Q: The target is dynein light chain: MAADALTSPPAATAGEPSSSTNVRDLKPVIKNADMSDEMQAETIEIAYDALDKFSVEKDMAGHVKRTMDQKFGPTWHAVVGQKYGSYVTHETKHFIYFYLGQMAFLLWRA

The starting minibinder is: SNERKEYRYYYRSPDGSVTVTLIIIREGGRLEIIITVIIRRRGGEIKRFIVIIEFDDDDEDVVENAFEIAEDLFRKAQ

Here is the predicted structure of the unmutated complex.
Amino acid sequence: MAADALTSPPAATAGEPSSSTNVRDLKPVIKNADMSDEMQAETIEIAYDALDKFSVEKDMAGHVKRTMDQKFGPTWHAVVGQKYGSYVTHETKHFIYFYLGQMAFLLWRA
Amino acid sequence: SNERKEYRYYYRSPDGSVTVTLIIIREGGRLEIIITVIIRRRGGEIKRFIVIIEFDDDDEDVVENAFEIAEDLFRKAQ
């Protein structure tokens, strides 16, 4: 019983057979961040969840934006897509740009 | 197409204190989004925000998201 709990941090991520297996194999690549380590980890988990739930990049962006607003307070903005560059004015400690696979996630509060 | 097309959209608060400009540039299959926010506060302070995003692929969903970002910035600034 305790051994199962100790070996199951990824069990929540493995609950979705085909989608979560592929998504959770993606290593995050953080290109640029002004954000606490704890918030980065939470934000990346929200991005994994978006990849699991949606196939359209616009819907992923809506999901991560709304979830960040709810969890950390408004107003977050999100762009999800492949092969783009960016420059944004943001609140200090509230910016991250990272990849999961070929999908780039840009999130900032402003 | 290699033709450059530029589209400009403006959001202005009724009292003139907030202006948001959204510029969409389509050129050579690429898409550039530029959003500027200007907020004029009492006492003469001016705040400026900028968003620049450049995509290798022209995508209507990206343009729709750009409008949503501009509208959110406009709403928050008021």

A: Everything said here about structures and binding comes from computed predictions, not measurements.

Q: What does D56E+D61S do for the binder?

A: This design is more likely to bind, by the model, and becomes the baseline. In a binder loop, D56 only grazes target K83, whereas E56 rests against it and forms a backbone hydrogen bond. Binder helix position 61 touches target K58 either way, so the loop may explain the gain, though neither mutation is isolated.

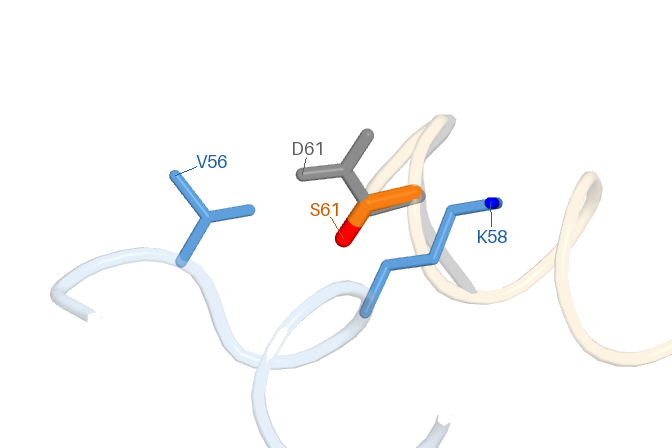
D61S near target V56 and K58, with the old side chain gray, the new one orange and target residues blue. Here and below, any dashes link polar atoms that lie close in one sampled model; a bond that most other predictions lack is treated as absent in the text.

Q: How does V51I+E54V fare?

A: It is computed to be strongly unfavorable. On the binder's fourth strand, V51 touches target V88 and W108, but the larger isoleucine keeps only W108, suggesting a tight fit. Binder position 54 retains its backbone bond to target G85, while binder S61 loses target K58.

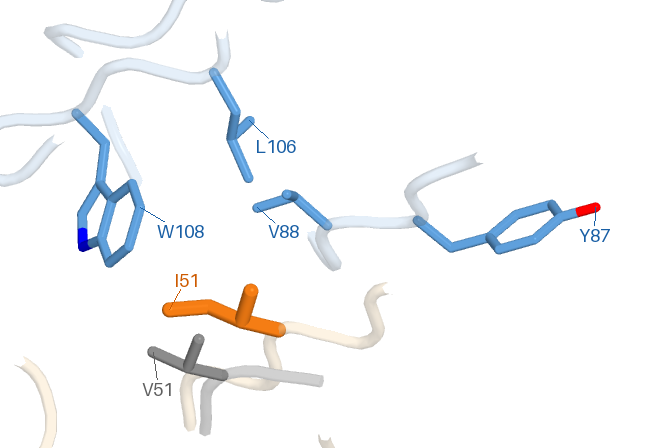
V51I beside target Y87, V88, L106 and W108.

Q: And I53Y+L73S?

A: By the model, it is far less likely to bind, and no reliable pose emerges. In the baseline, strand residue I53 meets target V79 and Y84, and helix residue L73 meets target H77 and A110. Tyrosine may crowd the first patch, and serine may leave the second uncovered.

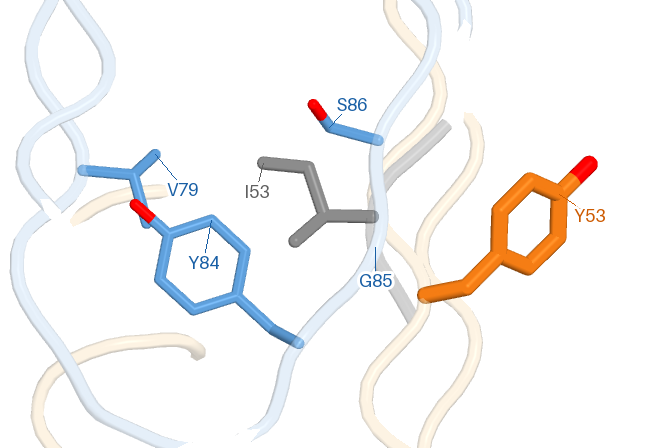
I53Y overlaid on the baseline pose, near target V79 and Y84.

Q: What about D72Q+K76T in the helix?

A: The pair is computed to be very unfavorable. Binder position 72 trades its salt bridge with target K65 for contact with target T75 and H77. Shortening binder K76 keeps target T75 but gives up packing and a hydrogen bond with target A110. Some strand contacts also disappear. Both charge and reach may matter here.

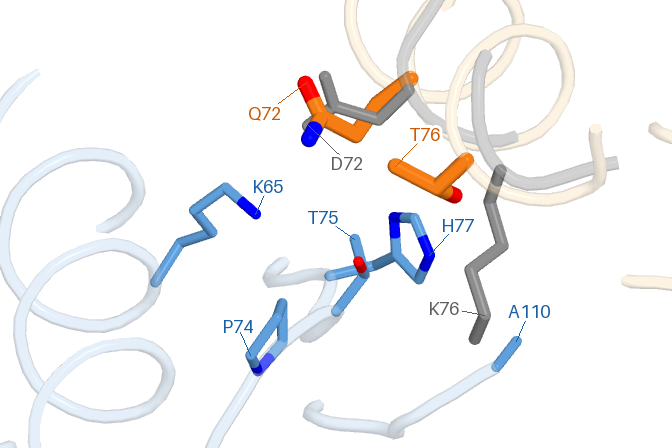
D72Q and K76T among target K65, T75, H77 and A110.

Q: What comes of K47V+I50Y+N65E?

A: This design is much less likely to bind, by the model. Binder strand position 47 has no consistent contact either way, while 50 loses target Y87 but keeps its bonds to target T89. In the helix, binder N65 bonds to the backbone of target A78; glutamate instead bonds to target V80 and touches target K58 and A61. Partly burying a charge could outweigh those new contacts.

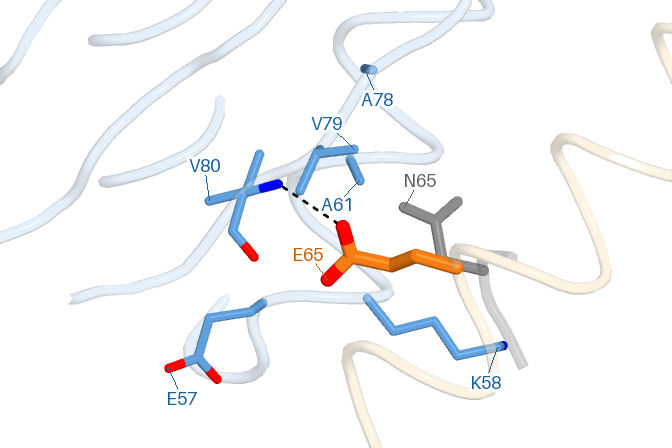
N65E with target K58, A61, A78 and V80.

Q: And V51N+I69R?

A: It is computed to be strongly unfavorable, leaving the binder's placement uncertain. Baseline V51 on the strand and I69 on the helix both lean on target W108, a greasy surface that probably suits neither an amide nor a charge.

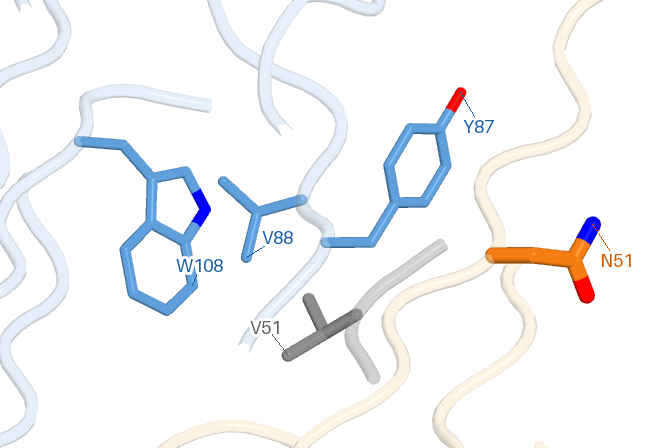
V51N overlaid on the baseline pose, near target Y87, V88 and W108.

Q: How about E64D+I69M?

A: The model makes it far less likely to bind, with no dependable pose. In the baseline helix, E64 touches target K58, and I69 touches target H77 and W108. Aspartate may fall short, or flexible methionine may fit less well than branched isoleucine.

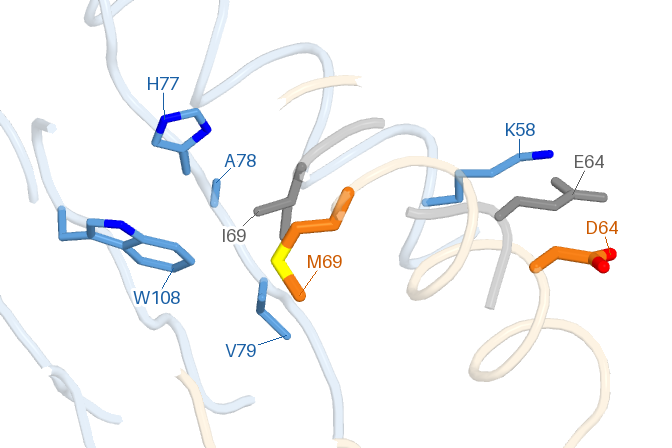
E64D and I69M with target K58, H77 and W108.

Q: What does V51T+E54V do?

A: It is computed to be very unfavorable, and the model cannot place it reliably. Threonine resembles valine in shape but would bring a hydroxyl toward target V88 and W108. However, E54V also accompanies V51I, so losing the binder's glutamate could contribute to both results.

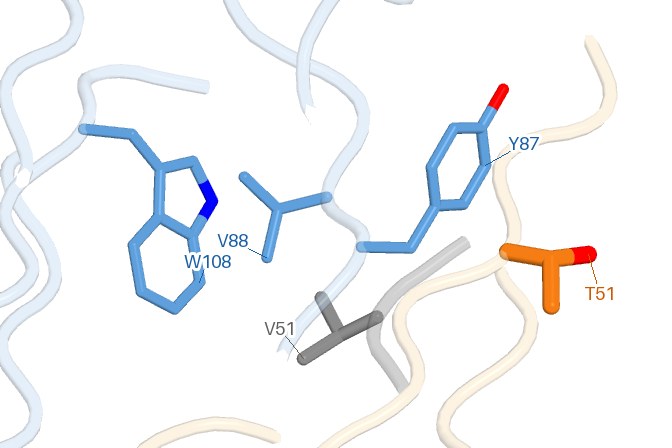
V51T overlaid on the baseline pose, beside target Y87, V88 and W108.

Q: And I52V+N65L?

A: By the model, this design is much less likely to bind. Binder strand position 52 keeps its backbone bond to target Y87. Leucine at binder position 65 touches target V79 but cannot replace asparagine's hydrogen bond to target A78, a plausible cost.

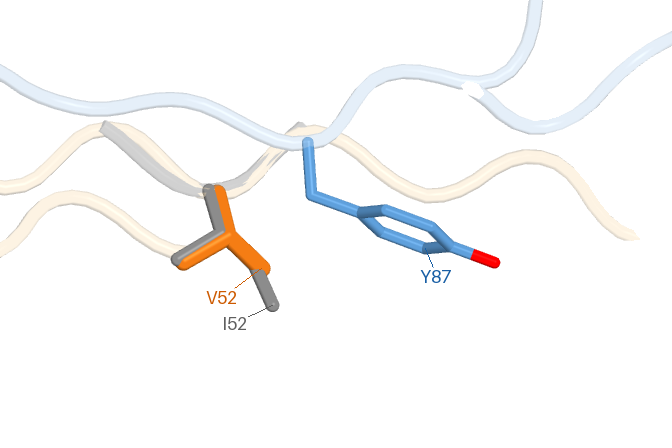
I52V next to target Y87.

Q: How does I53L+D59N compare?

A: It is computed to be favorable and becomes the baseline. Binder loop residue D59 sits near the like charge of target E57, whereas neutral asparagine hydrogen-bonds to it. Binder L53 keeps target V79 but loses target Y84. Relief of repulsion may explain the gain, though the mutations come together. Binder N65 also loses its bond to target A78, so that bond alone cannot explain the earlier N65 results.

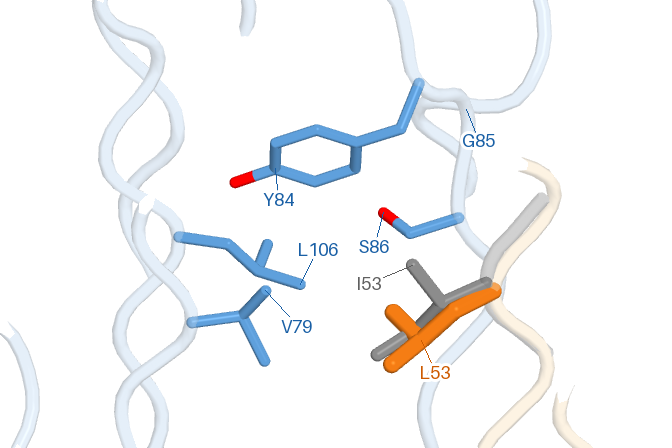
I53L among target V79, Y84 and L106.

Q: What about F55H+E64M?

A: It is less likely to bind, by the model. Binder strand position 55 still touches target Y84, but with a more polar ring. Binder M64 touches target K58 without glutamate's salt bridge, and binder N59 loses its bond to target E57. Any of these could contribute.

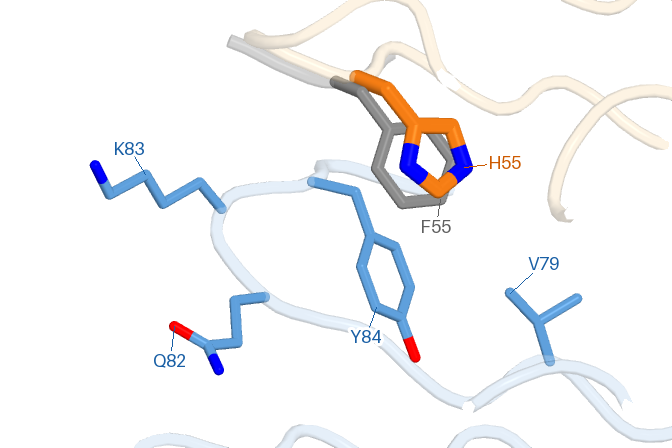
F55H near target V79, K83 and Y84.

Q: And F49M+S61D+V62Q?

A: This design is more likely to bind, by the model, and is the new baseline. Binder helix residue V62 hardly reaches target V80, whereas glutamine hydrogen-bonds to its backbone and to target E57, which binder N59 releases. Restored binder D61 lies against target K58, and strand residue M49 keeps target T89 but loses target A110. Binder F55 and N65 regain target V79 and A78, respectively. No single mutation can take the credit.

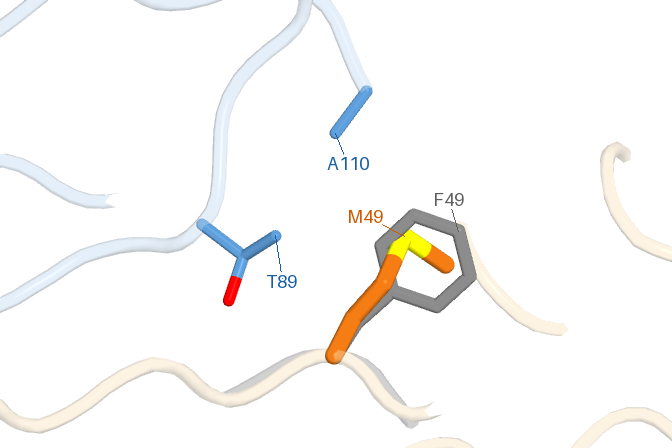
F49M beside target T89 and A110.

Q: What happens with I50D+E71R?

A: It is computed to be about neutral, so the baseline stays. Binder position 50 loses target Y87 but keeps its bonds to target T89, which use the binder's backbone and may explain the tolerance. Binder helix position 71 has no lasting target contact with either residue.

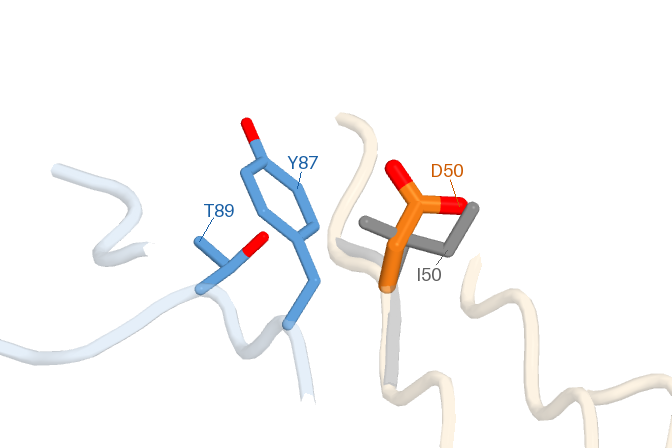
I50D near target Y87 and T89.

Q: How about E56F+D61L?

A: By the model, it is about as likely to bind, and it is not carried forward. Binder F56 still rests on target K83, without the backbone bond, and binder L61 still touches target K58. Binder Q62 loses target E57, while binder K76 gains a salt bridge with target E91, perhaps compensating.

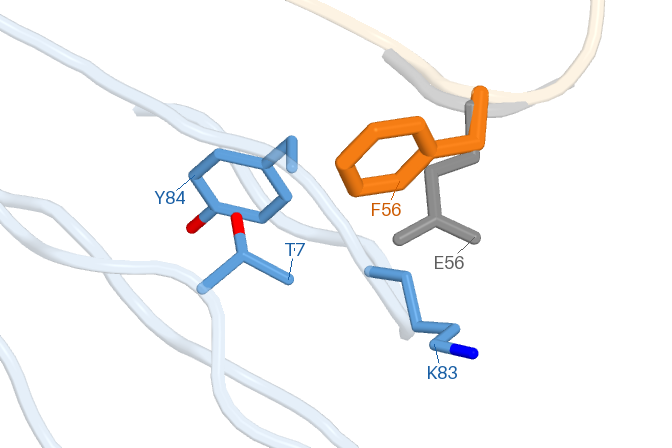
E56F with target T7, K83 and Y84.

Q: And I50H+E56D+Q62N?

A: The computed effect is roughly neutral, leaving the baseline in place. Binder H50 loses target Y87, the binder loop largely lets go of target K83, and the shorter binder N62 no longer reaches target E57 or V80. The contacts do not explain why this costs so little.

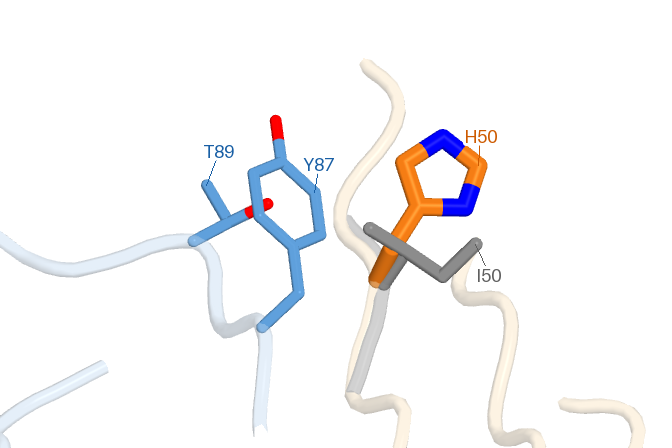
I50H beside target Y87 and T89.

Q: What does I52F+I69F do?

A: It is computed to be strongly unfavorable. Binder F52 still meets target Y87, and binder F69 still meets target H77 and W108. However, binder M49, I50 and F55 lose packing against target T89, Y87 and V79, respectively, suggesting that the larger rings displace the strand.

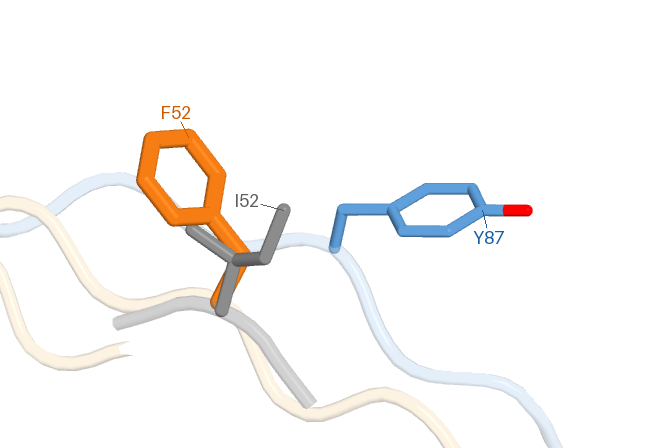
I52F against target Y87.

Q: And M49I+Q62N?

A: It is about as likely to bind as the baseline, by the model, and is not kept. Binder I49 touches target T89 as methionine does. Binder N62 again lacks the bonds to target E57 and V80, so these appear dispensable, though a new salt bridge from binder K76 to target E91 may help offset them.

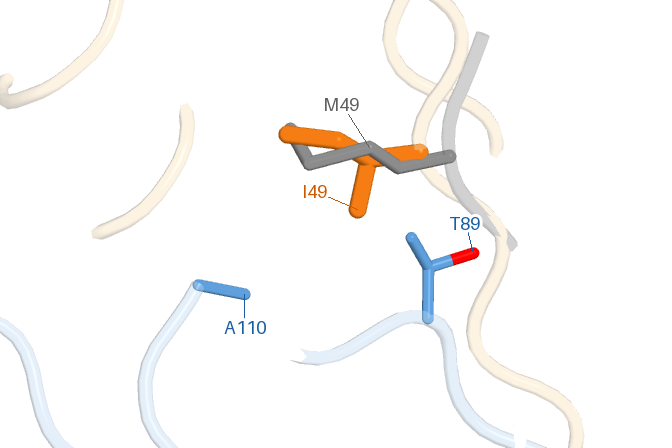
M49I near target T89 and A110.

Q: Which design is best overall?

A: The one carrying F49M+I53L+D56E+D59N+V62Q, which the model places confidently and finds far more likely to bind than the start: SNERKEYRYYYRSPDGSVTVTLIIIREGGRLEIIITVIIRRRGGEIKRMIVILEFEDDNEDQVENAFEIAEDLFRKAQ

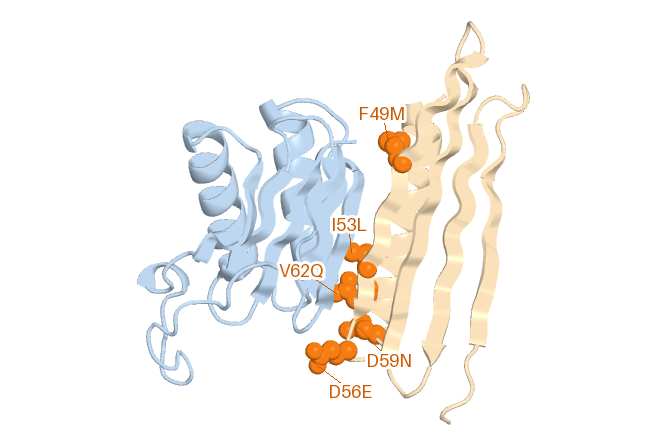
The final complex, with the target pale blue, the binder pale orange and side chains that differ from the start as orange spheres.

Q: What does this target want from a binder?

A: The predictions favor a strand whose backbone at positions 50, 52 and 54 pairs with target T89, Y87 and G85. Beside it they favor fitted nonpolar side chains: binder V51 and I69 against target W108, binder L53 and F55 over the patch of target V79 and Y84, and binder L73 against target H77 and A110.

Around that core, they favor acids at binder 64 and 72 facing target K58 and K65, asparagine at binder 65, a long lysine at binder 76 reaching target A110, and a neutral amide rather than an acid at binder 59, near target E57. Binder positions 49, 50, 56, 61, 62 and 71 appear more tolerant.

They disfavor added bulk or polarity at binder 51 and 69, replacing binder N65, and removing the helix's target-facing charges, although each warning rests on designs with several mutations at once.